Client: The target is actin-related protein 2/3 complex subunit 5 from Basidiomycota, with this sequence: MDNFRKIDIDQYDEDVISNEELVEPYPKSPEQALSDAKAKPTEVRTLIGRGDIAGALALILTDYPYGPNVVEAKTVTLQSLLEIVNSTKSSDISAAVKAISLDQRDALMKYLYKGLELGGEGEGINCAVLLGWHERLTEVAGTGCIVRAMSDRRTV

The starting design is a 67-residue minibinder: GFSREERKRFRKWLRRLRRIIRRAVRRALRELREQGKGPDSPEWKEIQRYARRWDREYREIDRILRQ

Predicted structure:
Amino acid sequence: MDNFRKIDIDQYDEDVISNEELVEPYPKSPEQALSDAKAKPTEVRTLIGRGDIAGALALILTDYPYGPNVVEAKTVTLQSLLEIVNSTKSSDISAAVKAISLDQRDALMKYLYKGLELGGEGEGINCAVLLGWHERLTEVAGTGCIVRAMSDRRTV
Amino acid sequence: GFSREERKRFRKWLRRLRRIIRRAVRRALRELREQGKGPDSPEWKEIQRYARRWDREYREIDRILRQ
Repeated sequence: MDNFRKIDIDQYDEDVISNEELVEPYPKSPEQALSDAKAKPTEVRTLIGRGDIAGALALILTDYPYGPNVVEAKTVTLQSLLEIVNSTKSSDISAAVKAISLDQRDALMKYLYKGLELGGEGEGINCAVLLGWHERLTEVAGTGCIVRAMSDRRTV
Repeated sequence: GFSREERKRFRKWLRRLRRIIRRAVRRALRELREQGKGPDSPEWKEIQRYARRWDREYREIDRILRQ
């Protein structure tokens, strides 16, 4: 009994999760990452306006910034992601998710959890919308997507 | 599949994800209430249905990780 309590997984999990060896640094400089991220919003808006949600998602989920050293680029990219998800009719979500790649679905899952974690503290974060996307993505991609997204060392 | 150590790490992360979803559900319901939409509204019922379904999904993921 006492042994199970003394090795409480929550305590050890927090130590393991905070281990910096579990994150991957982004290979570009913060300045280059930010420039790349800022080059996408105009095309994202164009794709949204044409109803091409899968194209918009594919654009921002390809070569997305990750890791602790590119915070500004990650912020810009998250804002673009939120604009796409907030602009998508609920009936179109499943089709959009089905049309992006398996790697892009895993990346999208990471962004959905990031947005849900921030929970209304940032501009454009609507938890009800994000929960709807989370449900539809899980239906399409399966629960393995959640496991892969959470274990991915490329943090968004 | 996963090693014992990997399964323990994933289960810890899964519990964190459960907390994230539960917090997001509470926030979504709070926002609906502030908009004048209470428990009888379709939006409120949809969020609660999602929350119950998600608890079921977390149990499924946890079972897979114990294999």

How does it sit on the target?

Consultant: The structures and binding effects here all come from computation, not from measurement. The binder lays two helices against the target. On the first, Phe10, Trp13, Leu17, Ile20, Ile21 and Ala24 cover a largely nonpolar surface that includes target Tyr113, Leu116, Cys127, Leu131 and Met150, while binder Arg16 pairs with target Glu117. On the second, Tyr50, Trp54 and Ile61 provide packing, and Arg49 and Arg53 face an acidic patch formed by target Glu135 and Glu139. This design is our initial reference.

Client: Binder Arg9, on the first helix, only grazes target Leu22. What does Arg9Tyr do?

Consultant: The variant is a comparable predicted binder, so the reference stays. The tyrosine rests against target Ile17, but that contact apparently adds little.

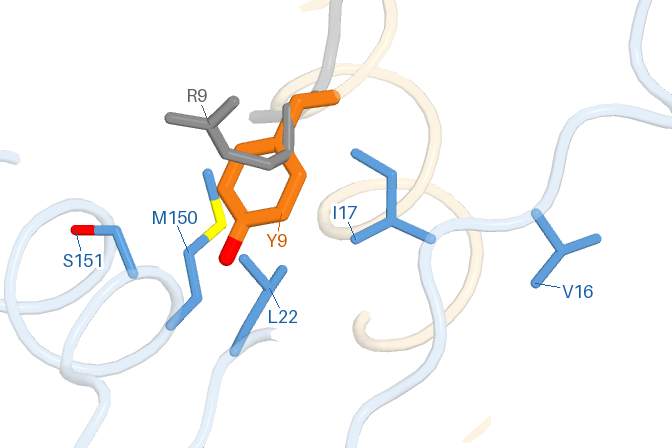
Arg9Tyr is shown with the old side chain in gray, the new one in orange, and target residues including Ile17 and Leu22 in blue. Here and below, any dashes link polar atoms that lie close in one sampled model; the description keeps to bonds found in a majority of the models.

Client: Arg15, on the same helix, has no lasting contact with the target. What about Arg15Gln?

Consultant: Predicted binding is essentially unchanged, and the mutation is not kept. Glutamine finds no partner either. Binder Ile21 loses contact with target Leu131, at no evident cost.

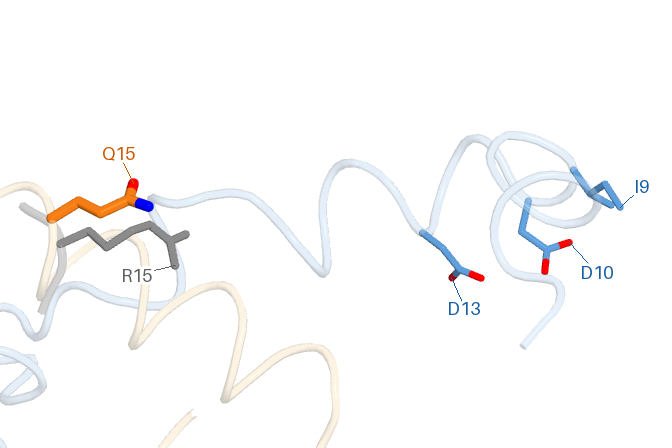
Arg15Gln is shown with target Ile9, Asp10 and Asp13.

Client: Tyr58, on the binder's second helix, also lacks a steady partner. How does Tyr58Met fare?

Consultant: It is a poorer predicted binder, so tyrosine stays. Methionine does not engage the target, and binder Ile21 leaves target Leu131 and His134, although binder Glu46 gains a salt bridge to target Arg136. The ring may support neighbouring side chains, but no direct contact explains the result.

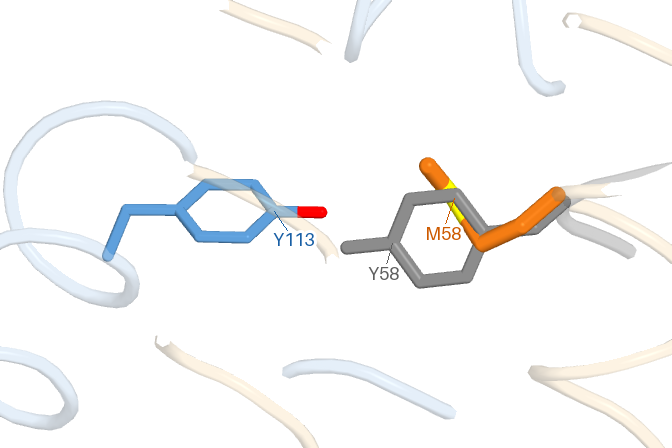
Tyr58Met is shown with target Tyr113.

Client: Binder Trp54 lies against target His134 and Ile146. What happens with Trp54Leu?

Consultant: This gives a similar predicted binder and leaves the reference in place. Leucine keeps target His134 but loses Ile146, while binder Tyr58 gains a hydrogen bond to target Tyr113. That bond may offset the lost packing.

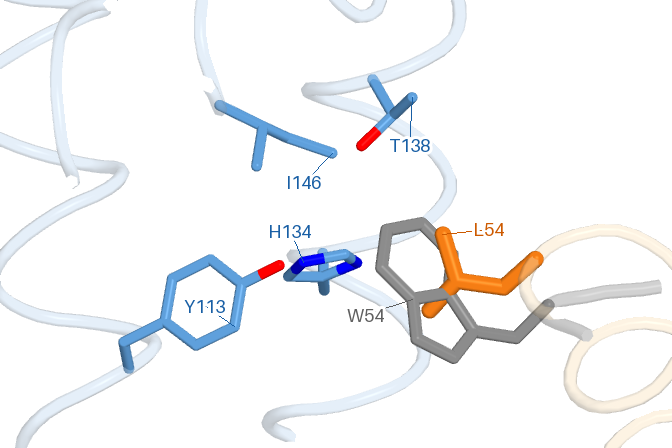
Trp54Leu is shown among target Tyr113, His134, Thr138 and Ile146.

Client: Back on the first helix, Lys12 makes no consistent target contact. And Lys12His?

Consultant: The prediction hardly moves, and lysine is retained. Histidine is just as unengaged, which probably explains the indifference.

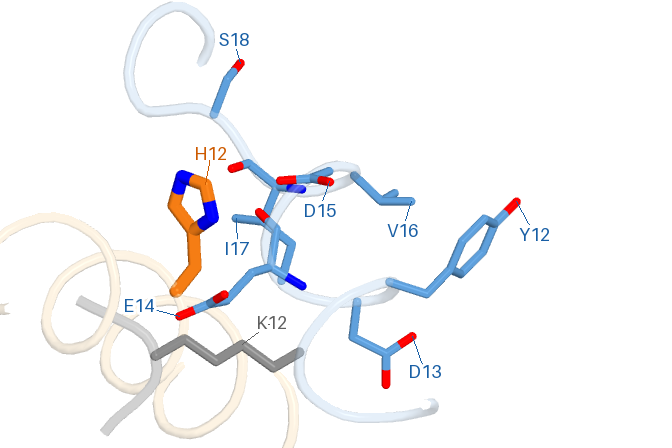
Lys12His is shown with the target stretch from Tyr12 to Ser18.

Client: What does Tyr58Trp do, given that the reference tyrosine has no regular contact with the target?

Consultant: The variant is about level as a predicted binder and is not adopted. Tryptophan just brushes target Tyr113 and Ile146. Binder Trp54 gains target Thr138, while binder Ile61 loses target Ile146. Taken with the methionine result, this suggests that position 58 prefers an aromatic ring.

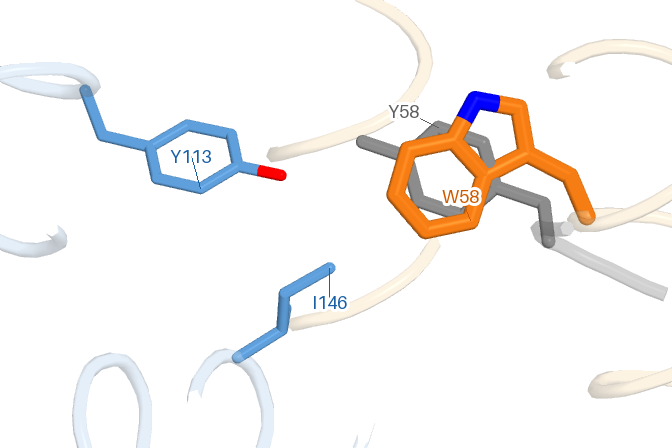
Tyr58Trp is shown with target Tyr113 and Ile146.

Client: Binder Tyr50 sits against target Leu131 and Glu135 and hydrogen-bonds to His134. What comes of Tyr50Phe?

Consultant: It is a far poorer predicted binder, and tyrosine remains. Phenylalanine still touches those target residues, but it has no hydroxyl to form the hydrogen bond. Elsewhere, binder Glu57 gains target Thr143 and binder Ile61 loses target Ile146. The missing bond is the likeliest cause, since a ring alone cannot satisfy a histidine's polar nitrogen.

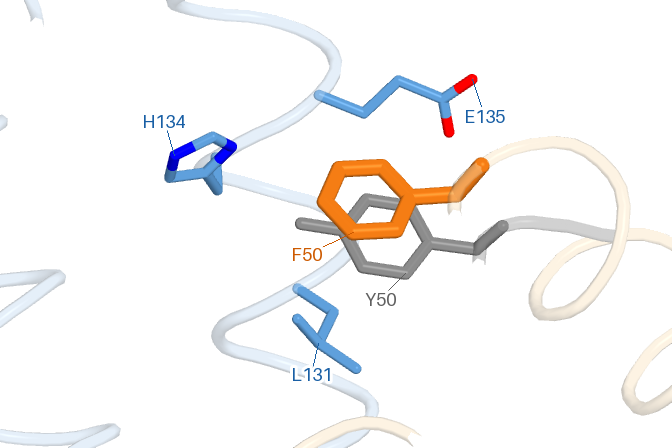
Tyr50Phe is shown with target Leu131, His134 and Glu135.

Client: Arg27, on the binder's first helix, touches target Gly119 and Cys127 and hydrogen-bonds to the Gly119 backbone. How does Arg27Met compare?

Consultant: It is much the same as a predicted binder, so the reference holds. Methionine gives up the hydrogen bond and lies along target Gly119, Gly120 and Cys127. The added packing may make up for the lost bond.

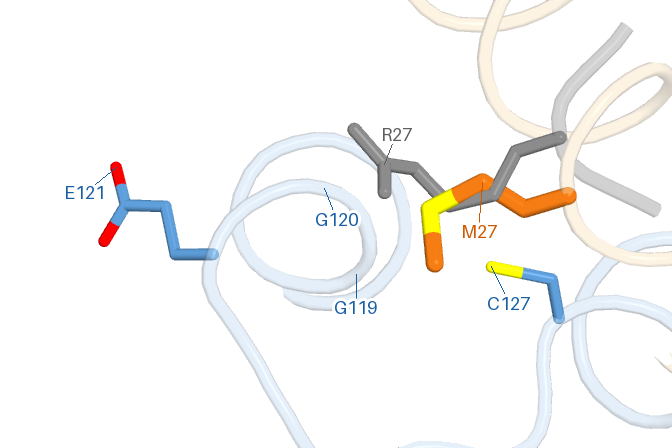
Arg27Met is shown with target Gly119, Gly120, Glu121 and Cys127.

Client: And Arg27Lys, replacing that same backbone-bonded arginine?

Consultant: This variant is a better predicted binder and becomes the reference. Lysine hydrogen-bonds to the backbone of target Gly119 and Gly122 and still touches Cys127, although binder Ile21 loses target Leu131 and His134. Its compact charged tip may fit among the backbone carbonyls better than arginine's broad one, an interaction methionine cannot offer.

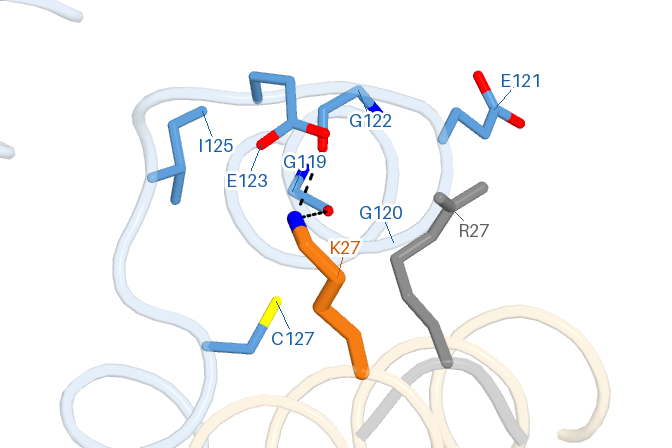
Arg27Lys is shown with target residues including Gly119, Gly122 and Cys127.

Client: A turn away, binder Arg23 forms a salt bridge with target Glu121. What is the effect of Arg23Ala?

Consultant: Predicted binding stays close to that of the Lys27 reference, which is kept. Alanine loses the bridge and only skims target Gly120. The pair may be exposed to water, where salt bridges often contribute little.

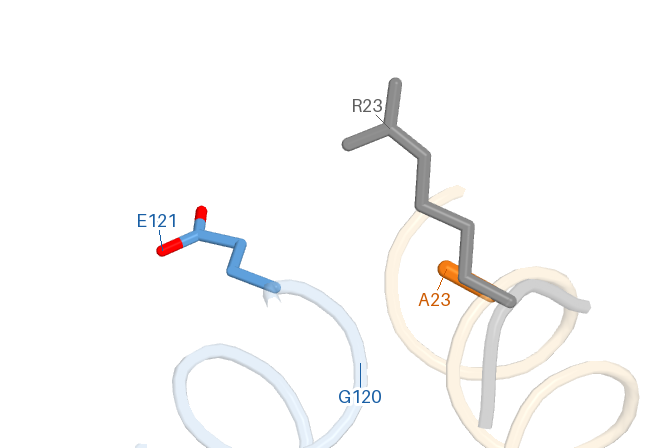
Arg23Ala is shown with target Gly120 and Glu121.

Client: Binder Ile20 rests on target Leu116 and Glu117. What about Ile20Gln?

Consultant: The result is a much poorer predicted binder, so isoleucine stays. Glutamine keeps target Glu117 but loses Leu116, and binder Trp54 comes off target Ile146. A polar amide is probably a poor substitute for a branched hydrocarbon against that leucine.

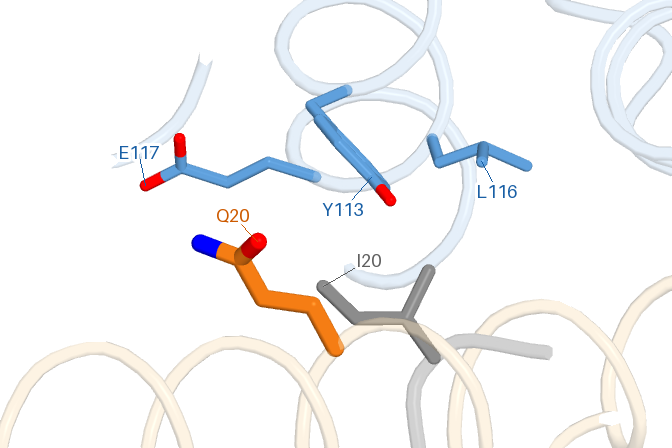
Ile20Gln is shown with target Tyr113, Leu116 and Glu117.

Client: On the second helix, Arg49 forms a salt bridge with target Glu135 but is also near the like-charged target Arg136. How does Arg49Leu do?

Consultant: It makes a poorer predicted binder and is dropped. Leucine has no stable target contact, and binder Arg53 stops packing against target Glu139. The attraction to the glutamate seems to outweigh the nearby repulsion.

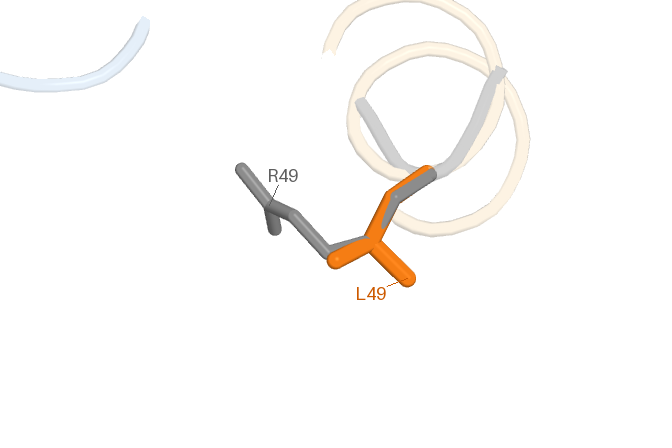
Arg49Leu is shown with the old binder laid onto the new pose, and no target residue is near enough to be drawn.

Client: Glu5, near the binder's N-terminus, has no persistent target contact. What does Glu5Leu change?

Consultant: It is a roughly equivalent predicted binder, and glutamate stays. Leucine makes only glancing contact with target Ile17, probably too little to matter.

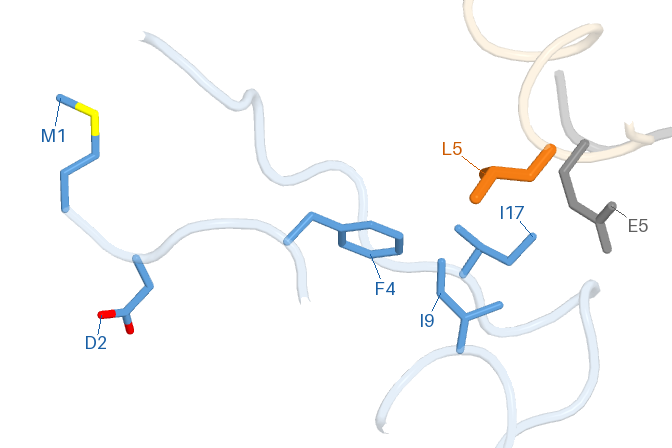
Glu5Leu is shown with target residues including Phe4, Ile9 and Ile17.

Client: Glu57, on the second helix, lightly touches target Thr138 and Thr143. And Glu57Asp?

Consultant: That is a better predicted binder, so Asp57 joins Lys27 in the reference. Aspartate settles against target Thr143. Binder Ile47 gains target Ala128 and binder Arg49 is no longer close to target Arg136, though some packing against target Glu139 and Ile146 is lost. The shorter side chain may let the helix seat more comfortably.

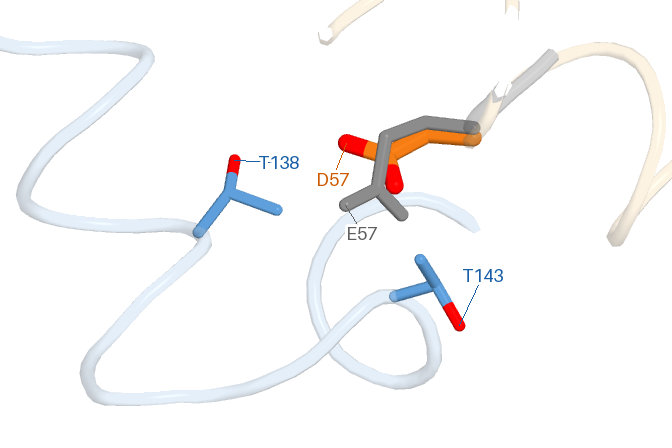
Glu57Asp is shown with target Thr138 and Thr143.

Client: Ala24, on the first helix, contacts target Leu116 and Cys127. How does Ala24Val turn out?

Consultant: The variant is a far poorer predicted binder, and alanine is retained. Valine keeps those contacts and adds target Leu131, but binder Ile21, Val25 and Lys27 lose their packing against target Tyr113, Leu131 and Cys127, respectively. The extra bulk probably props the helix away from the surface.

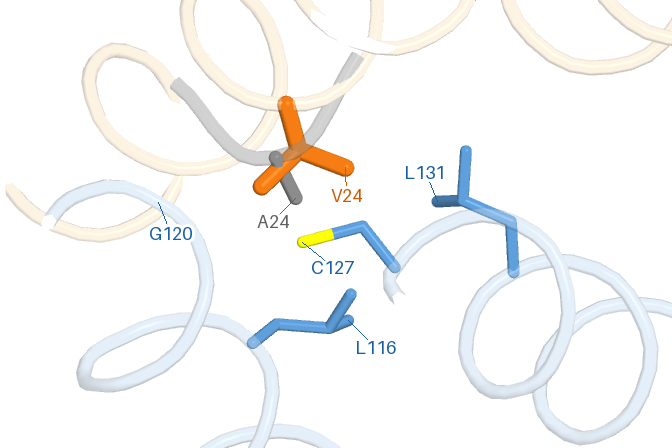
Ala24Val is shown among target Leu116, Gly120, Cys127 and Leu131.

Client: Earlier on that helix, Phe10 lies against target Met150 and Ser151. What does Phe10Leu do?

Consultant: It yields a better predicted binder and is carried forward. Leucine touches the same target residues, and binder Leu14 now reaches Met150 too. Replacing the rigid ring with a smaller hydrophobic group may let its neighbours close around the methionine.

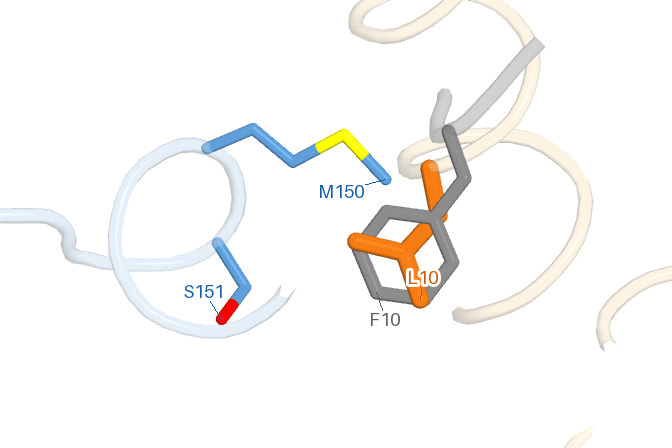
Phe10Leu is shown with target Met150 and Ser151.

Client: Which design is best overall?

Consultant: The one combining Phe10Leu, Arg27Lys and Glu57Asp. It is a far better predicted binder than the starting design, and its interface is modelled with confidence. Its sequence is: GFSREERKRLRKWLRRLRRIIRRAVRKALRELREQGKGPDSPEWKEIQRYARRWDRDYREIDRILRQ

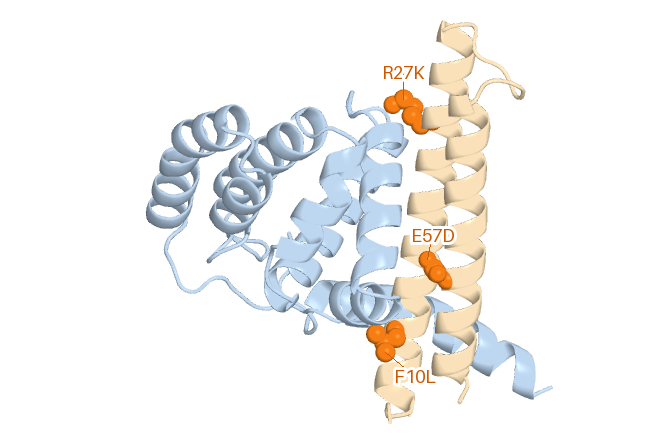
The whole final complex is shown with the target in pale blue, the binder in pale orange, and side chains that differ from the start as orange spheres.

Client: What does this target want from a binder?

Consultant: The predictions favor a close-fitting hydrophobic face on the first helix. Binder Leu10, Trp13, Leu14 and Leu17 gather around target Met150, binder Ile20 covers target Leu116, and position 24 stays small. Lysine is preferred at binder position 27, facing the target backbone at Gly119, though its bond to Gly122 does not persist in the final model.

On the second helix, they favor Arg49 alongside Arg53 at the target's acidic patch, a short Asp57 against target Thr143, and an aromatic residue at binder position 58. Binder Tyr50, over target Leu131 and Glu135, is strongly preferred to phenylalanine, although its hydrogen bond is also absent from the final model, so that explanation remains tentative.

They argue against a polar residue at binder position 20, added bulk at 24, and losing the charge at 49 or the hydroxyl at 50. The mutations tried at binder positions 5, 9, 12, 15, 23 and 54 make little predicted difference.